User: The target is small nuclear ribonucleoprotein G from tetrapods, a core component of the spliceosome. The site spans helices, strands and loops, and the binder is an antibody Fv.

Target sequence: MAWLPVAEKAPLFPLSRLPRFMDKKLSLKLNGGRHVQGILRGFDPFMNLVIDECVEMATSGQQNNIGMVVIRGNSIIMLEALERV

Starting design: VH: EVQLQESGPSLVKPSQTLSLTCSVTGDSVSLNYWSWIRKFPGNKLEYMGYIGYDGKTYYHPSLKSRISITRDTSKNQYYLQLNSVTTEDTATYYCASGGLEVWGAGTTVTVSS VL: DIVLTQSPATLSVTPGDSVSLSCRASQSVDRSLHWYQQKSHESPRLLIKYASTLESGIPSRFSGSGSGTDFTLSINSVETEDFGMYFCQQSEDLPVTFGGGTKLEIK

Predicted complex (target, then binder):
Amino acid sequence: MAWLPVAEKAPLFPLSRLPRFMDKKLSLKLNGGRHVQGILRGFDPFMNLVIDECVEMATSGQQNNIGMVVIRGNSIIMLEALERV
Amino acid sequence: EVQLQESGPSLVKPSQTLSLTCSVTGDSVSLNYWSWIRKFPGNKLEYMGYIGYDGKTYYHPSLKSRISITRDTSKNQYYLQLNSVTTEDTATYYCASGGLEVWGAGTTVTVSS
Amino acid sequence: DIVLTQSPATLSVTPGDSVSLSCRASQSVDRSLHWYQQKSHESPRLLIKYASTLESGIPSRFSGSGSGTDFTLSINSVETEDFGMYFCQQSEDLPVTFGGGTKLEIK
């Protein structure tokens, strides 16, 4: 039985939920209409995230692999878990 | 309904170690970042550092030789230790959640002979 | 360290007035600028996060604007419970830093 993803808005997202998503695949909606997915490897108290195996979903539908990146907390609009936690 | 409360001595002698406890309710110390901040006479705020859910710490560079932040997840508490205090360490000390969303009530510590 | 400069240092107003408080950063903090209220004998209370996002439970008469280096907290129709200190805080770079504060007092 598959679990459905749960989408949560980043500005209202409590920091205490992030540890349960360590090593889980996330989907992030960012400022400027950007959309990325990747594996949460770490975070800091200001919601800056280290995302591994990061893939950017271009508006064209093209997926761009960008590797390990830091996503700034001030850029996150929405965070969604893509894996069961 | 996260709540934080500082406890510890209100008076510490110069050259000694200041030790404070933050008791957390409504959240787990093991699941968040937790900060210490102080406010000096004259309303100047200084961020002191944090401890993460993973036990890793960050310390303000000016305090790095004297500060320690630790936790006890079984008691749902985290702690501040500031060594070798002087009168310039007199301040109100606050604990706060990692992004500084929720603050404790503060405890005033005077460093005096 | 990023220096945050708040002005004015003191703002004296009558309840019902609308006011703006300024925070200027010594270098860009993008939108990682937050506003706090601290009343006498209370702990700081988060009002605005990331320049313009109102924290849950904060009255809508509070609003924030700006990005980069210049930021404004606005209070539309000040109420008697609004008097106290206001601080800005940046989270763009460590160490986290605070402004020197603006005192909002009754005229």

How should I read each round?

Reply: Structures and effects on binding alike are a prediction model's guesses, presumably reasonable but not measured. Each round is compared with the incumbent, the best design so far. HC and LC mark the binder's heavy and light chains, numbered sequentially along each; unprefixed residues are the target's.

User: HC Y50, in CDR-H2, rests against target P45. Is binding gained or reduced with HC Y50L?

Reply: Reduced, by prediction, so the starting design stays. No reliable pose emerges, but leucine may lack the flat face that suits a proline ring.

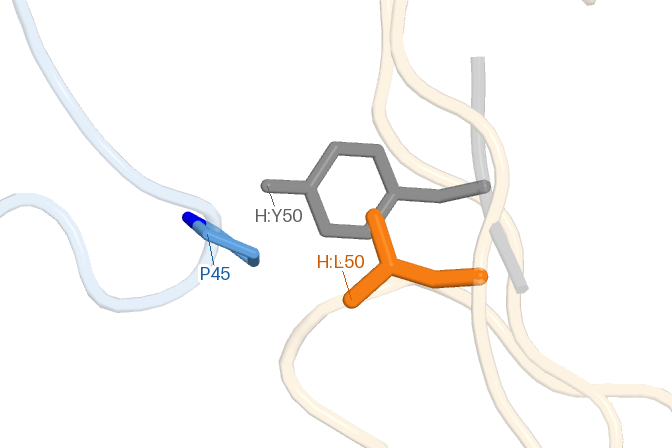
HC Y50L beside P45, with the old side chain gray, the new one orange and the target blue. These views use one predicted model apiece and draw its polar contacts as dashes; the text counts only contacts that most of the models share.

User: HC Y33, in CDR-H1, contacts L15, F43, D44 and P45 and hydrogen-bonds to the F43 backbone. If HC Y33M were the only difference from the incumbent, would binding remain the same?

Reply: No, it is predicted to decrease. The pose is uncertain; a flexible chain probably covers this largely nonpolar patch less well than a ring.

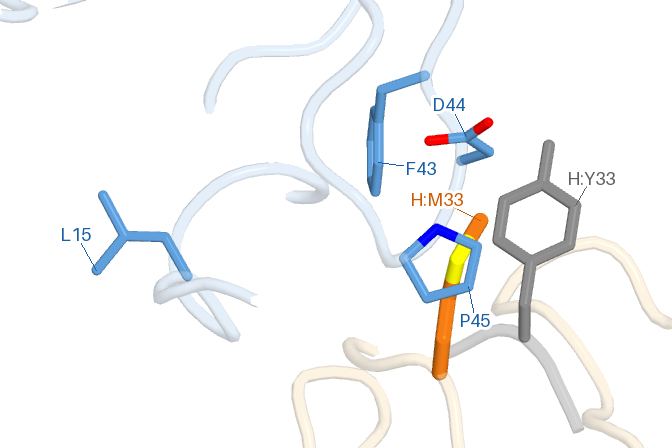
HC Y33M with target L15, F43, D44 and P45.

User: I'm thinking about HC L31M + HC Y33F, changing that same tyrosine and a leucine lying against P19. Worth it?

Reply: Probably, yes. A gain in binding is predicted, and both edits carry forward. HC M31 still meets P19, and HC F33 keeps the ring's packing without the hydrogen bond. HC N32 loses L15, and LC R31 loses its bond to the N74 backbone. The hydroxyl seems dispensable, though these contacts don't explain the gain.

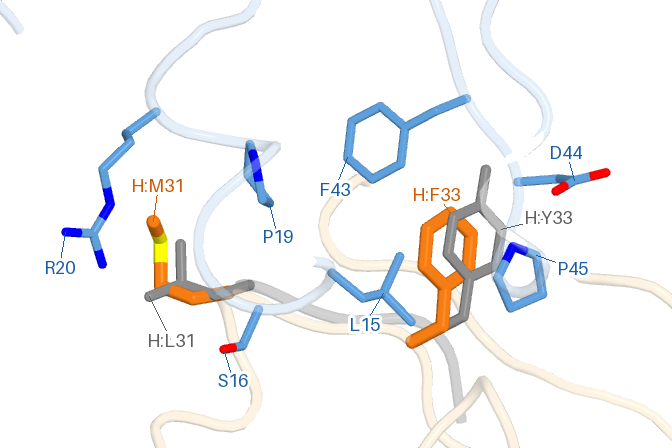
HC L31M + HC Y33F with target L15, P19, F43, D44 and P45.

User: LC S32, in CDR-L1, hydrogen-bonds to N74, while LC L94, in CDR-L3, grazes F46. Is binding gained or reduced with LC S32F + LC L94V?

Reply: Greatly reduced in the prediction, which offers no dependable pose. Phenylalanine cannot make serine's bond and may crowd the site, but either edit could be responsible.

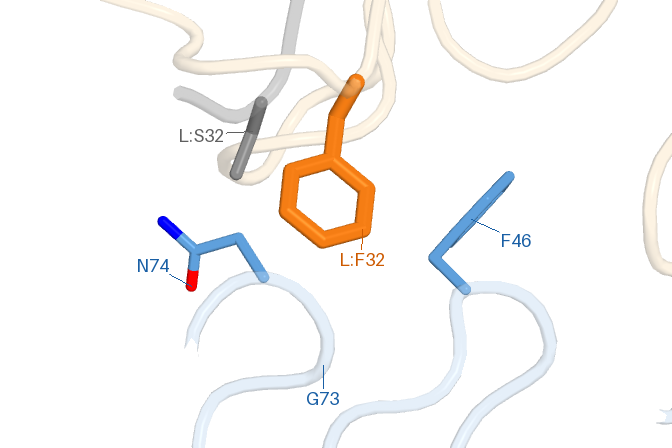
LC S32F with target F46, G73 and N74.

User: If only LC S32N replaced that serine beside N74, would binding remain the same?

Reply: No, it is expected to decrease. The placement is unresolved, but since a polar replacement also suffers, serine's small size may matter.

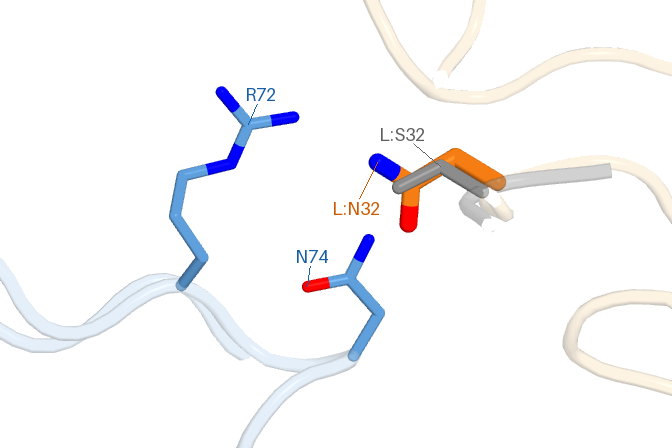
LC S32N with target R72 and N74.

User: HC Y53, in CDR-H2, lies against P19 and F43, and framework residue LC K49 now touches L12. Is HC Y53V + LC K49F worth it?

Reply: Probably not; binding is predicted to fall sharply. No trustworthy pose results. Valine may be too short to span P19 and F43, though losing the lysine could also hurt.

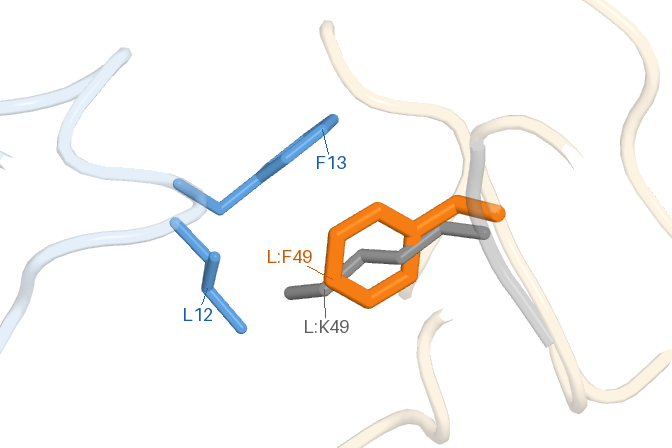
LC K49F, laid onto the earlier design's pose, with target L12 and F13.

User: HC G99, in CDR-H3, only brushes L15, P45 and F46. Is binding gained or reduced with HC G99N?

Reply: Gained, as modelled, making this the incumbent. Asparagine reaches L15, plausibly filling space that glycine leaves empty. Elsewhere HC M31 picks up R20, while LC K49 loses L12 and LC Y50 loses G73.

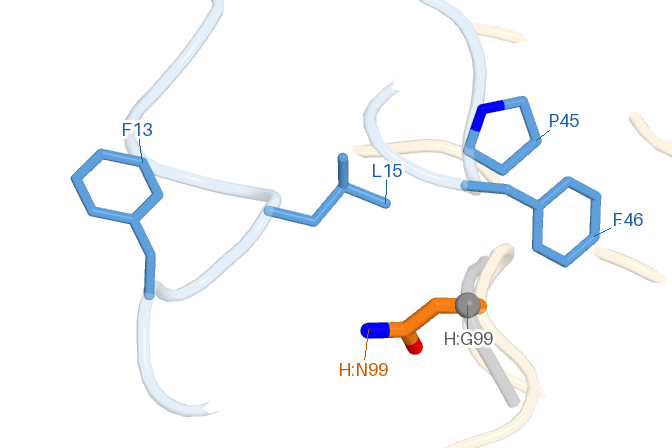
HC G99N with target F13, L15, P45 and F46.

User: HC Y53 meets P19 and F43, and LC S91, in CDR-L3, meets F46. With HC Y53W + LC S91H, would binding remain the same?

Reply: No, it is predicted to increase, and both edits are kept. HC W53 adds M22 to its partners, while LC H91 stays on F46. Broader nonpolar coverage by tryptophan is a plausible reason, but neither edit is tested alone.

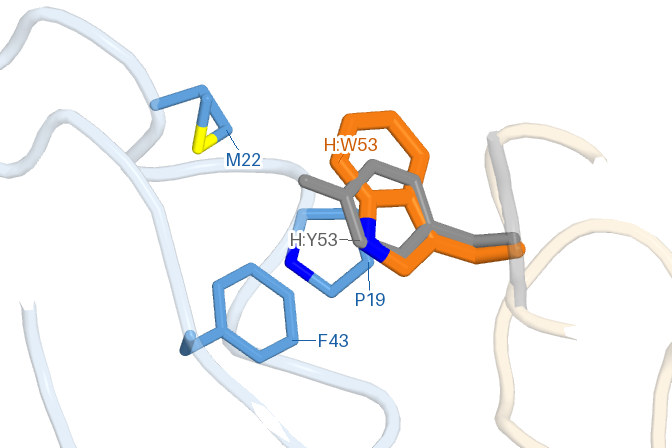
HC Y53W with target P19, M22 and F43.

User: LC T53, in CDR-L2, now scarcely reaches P11. I'm thinking about LC T53W. Worth it?

Reply: Probably, yes. Predicted binding rises, and the edit joins the incumbent. Tryptophan lies across K9, P11 and L12, suggesting that an aromatic face suits the surface around this proline.

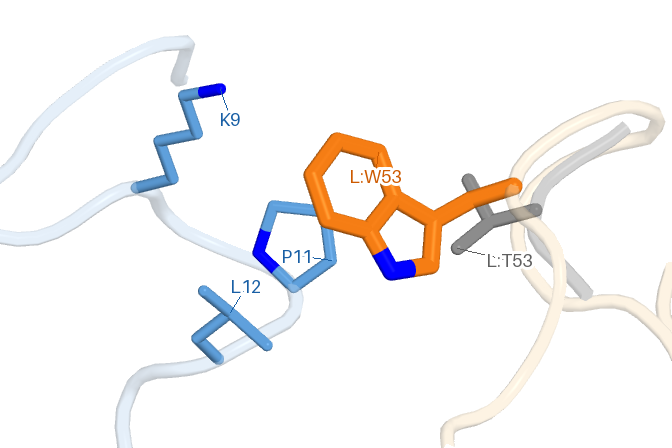
LC T53W with target K9, P11 and L12.

User: HC F33 covers L15, F43, D44 and P45, and HC N99 touches L15. Is binding gained or reduced with HC F33L + HC N99H?

Reply: Predicted binding is much reduced, with no settled pose. Removing the ring may hurt, as it appears to with HC Y33M, but the bulkier histidine could contribute.

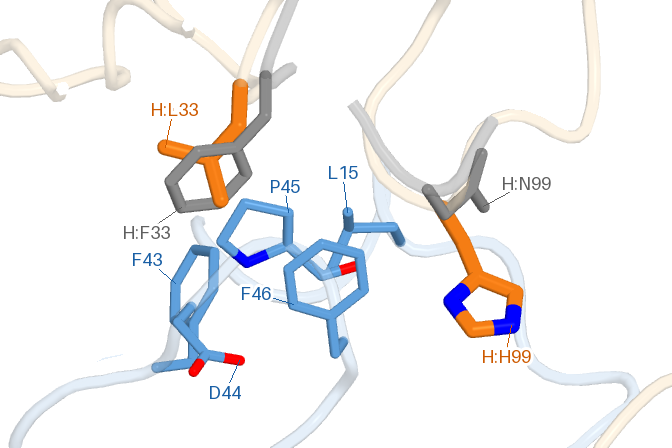
HC F33L + HC N99H with target L15, F43, D44, P45 and F46.

User: LC H91 sits against F46. If LC H91N were the only difference, would binding remain the same?

Reply: Yes, about the same by prediction, so LC H91 stays. Asparagine also contacts F46, which suggests that histidine's ring is not essential.

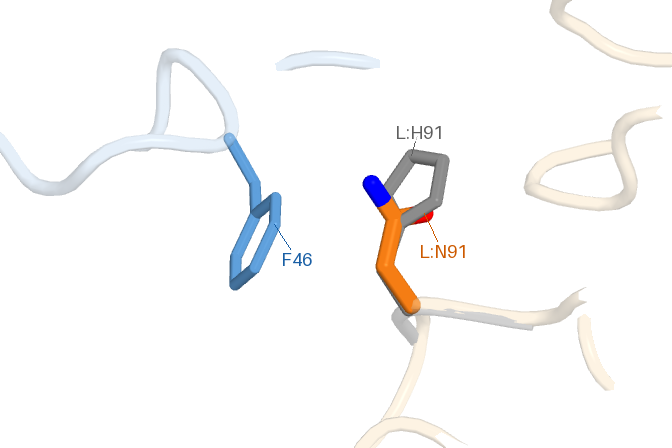
LC H91N with target F46.

User: HC G98, in CDR-H3, lightly touches P45 and F46. Is HC G98W worth it?

Reply: Probably not; a large fall in binding is predicted. The binder cannot be placed confidently. There may be no room for a large side chain, or the loop may need glycine's backbone freedom.

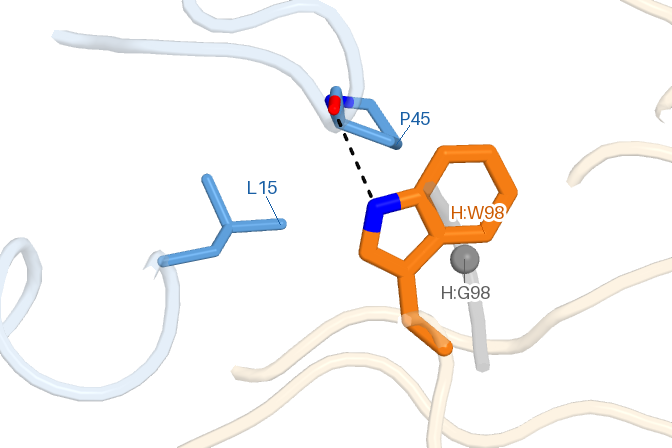
HC G98W with target L15 and P45.

User: LC Y50, in CDR-L2, contacts N74, and LC L94 skims F46. Is binding gained or reduced with LC Y50F + LC L94M?

Reply: Neither; modelled binding is essentially unchanged, and the incumbent stands. LC F50 keeps N74 and adds P11, while LC M94 still only skims F46. The hydroxyl seems to matter little, unless the edits offset each other.

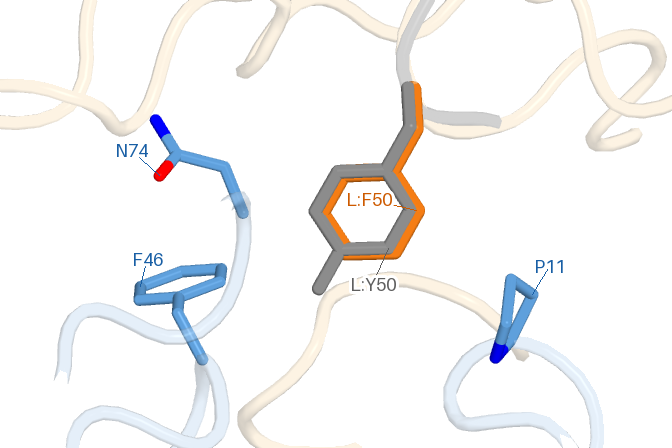
LC Y50F with target P11, F46 and N74.

User: LC W53 covers K9, P11 and L12, and LC H91 meets F46. With LC W53I + LC H91R, would binding remain the same?

Reply: No, a steep decrease is predicted. LC I53 keeps only P11, LC R91 still meets F46, and LC S32 loses its bond to N74. The missing aromatic face, a new charge beside nonpolar F46, or both may be responsible.

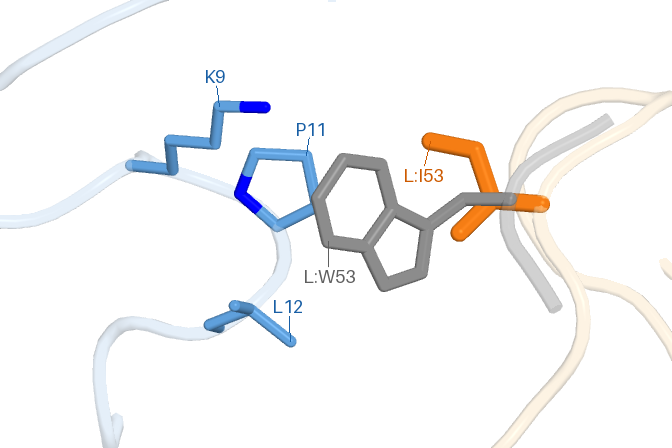
LC W53I with target K9, P11 and L12.

User: I'm thinking about HC G98L, at the glycine bordering P45 and F46. Worth it?

Reply: Probably not; binding is predicted to drop heavily, and no credible pose appears. Leucine fares like tryptophan, reinforcing the inference that this position needs smallness or flexibility.

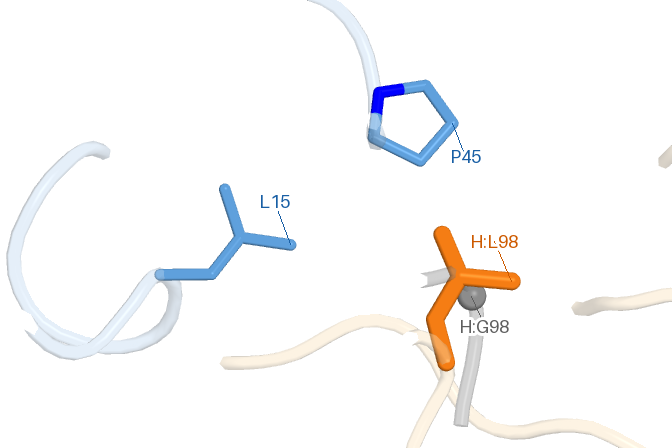
HC G98L with target L15 and P45.

User: LC D30, in CDR-L1, hardly reaches N74, while LC Y50 rests on it. Is binding gained or reduced with LC D30Y + LC Y50W?

Reply: Gained, in the prediction, and both carry forward. LC Y30 settles against N74, and LC W50 spans P11, F46, M47, G73 and N74. HC N99 trades L15 for F46, LC L94 closes on F46, and LC S32 loses its N74 bond. The wider packing probably outweighs those losses, though each edit's share is unknown.

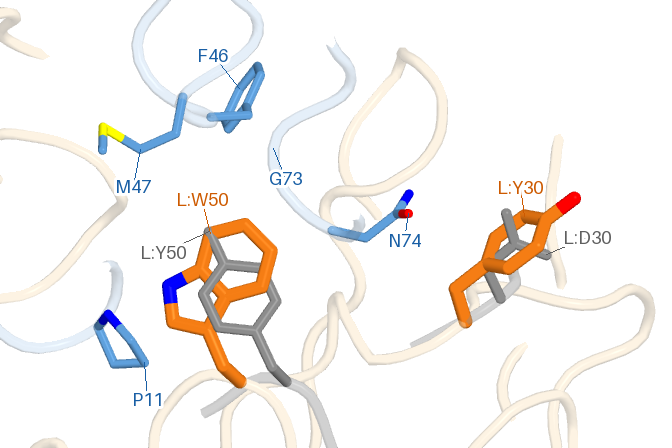
LC D30Y + LC Y50W with target P11, F46, M47, G73 and N74.

User: LC W53 still lies over K9, P11 and L12. If LC W53Y were the only difference, would binding remain the same?

Reply: Yes, it is expected to stay roughly level, so LC W53 remains. Tyrosine contacts only P11, and LC K49 loses its packing there. An aromatic ring on P11 may be enough, with K9 and L12 adding little.

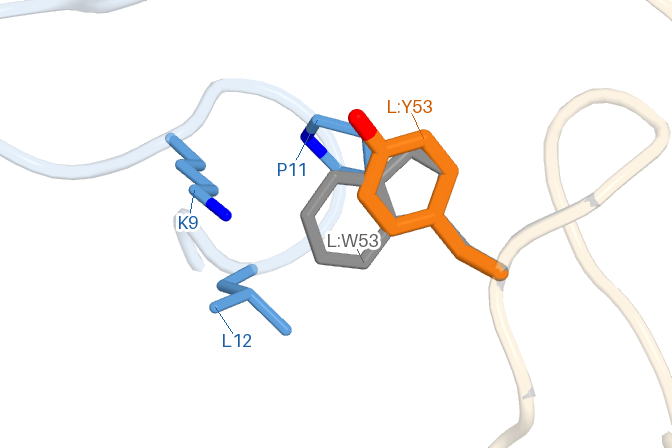
LC W53Y with target K9, P11 and L12.

User: HC N32, in CDR-H1, touches S16. Is HC N32P worth it?

Reply: Probably not; predicted binding falls a long way, leaving no reliable pose. Proline restricts the backbone and removes its amide hydrogen, which could distort the loop carrying HC M31 and HC F33.

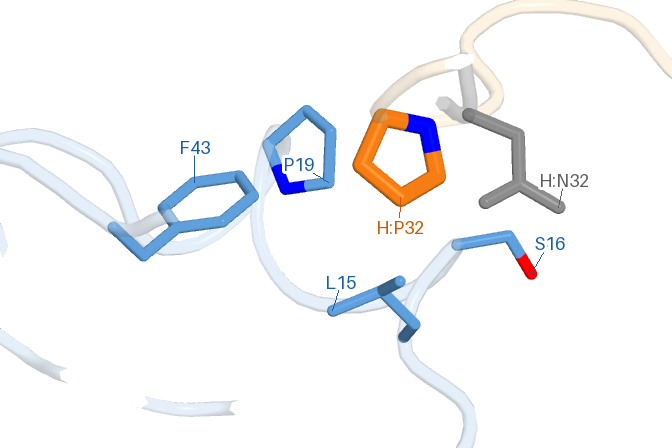
HC N32P, laid onto the earlier design's pose, with target L15, S16, P19 and F43.

User: Which design is best overall?

Reply: The incumbent, carrying HC L31M + HC Y33F + HC Y53W + HC G99N + LC D30Y + LC Y50W + LC T53W + LC S91H. It is predicted to bind far better than the start, with a confidently modelled interface.

Final design: VH: EVQLQESGPSLVKPSQTLSLTCSVTGDSVSMNFWSWIRKFPGNKLEYMGYIGWDGKTYYHPSLKSRISITRDTSKNQYYLQLNSVTTEDTATYYCASGNLEVWGAGTTVTVSS VL: DIVLTQSPATLSVTPGDSVSLSCRASQSVYRSLHWYQQKSHESPRLLIKWASWLESGIPSRFSGSGSGTDFTLSINSVETEDFGMYFCQQHEDLPVTFGGGTKLEIK

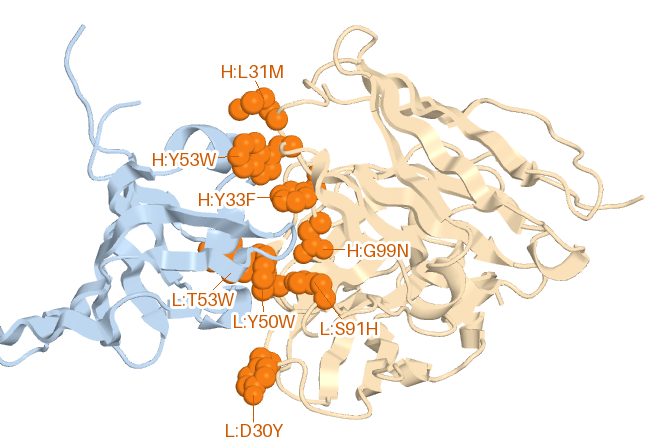
The whole final complex, with the target pale blue, the binder pale orange and side chains that differ from the start as orange spheres.

User: What does this target want from a binder?

Reply: The predictions favor aromatic faces over its prolines and nonpolar patches: HC F33 on L15, F43 and P45, HC Y50 on P45, and HC W53 on P19, M22 and F43, with HC M31 alongside. They also favor LC W50 bridging P11, F46 and N74, LC Y30 on N74, and tryptophan or tyrosine at LC 53. Several of these arrive in pairs, so their separate value is uncertain.

Around F46 sit HC N99, LC L94, LC V96 and LC H91, where asparagine serves about as well. LC E92 supplies a salt bridge to R72, while LC R31 and LC K49 hydrogen-bond to the backbones of N74 and P11, respectively.

The predictions argue against bulk at HC 98, proline at HC 32, enlarging LC S32, and aliphatic replacements at HC 33 or HC 50. Aliphatic residues at HC 53 or LC 53 and arginine at LC 91 also look risky, though that evidence comes only from paired edits.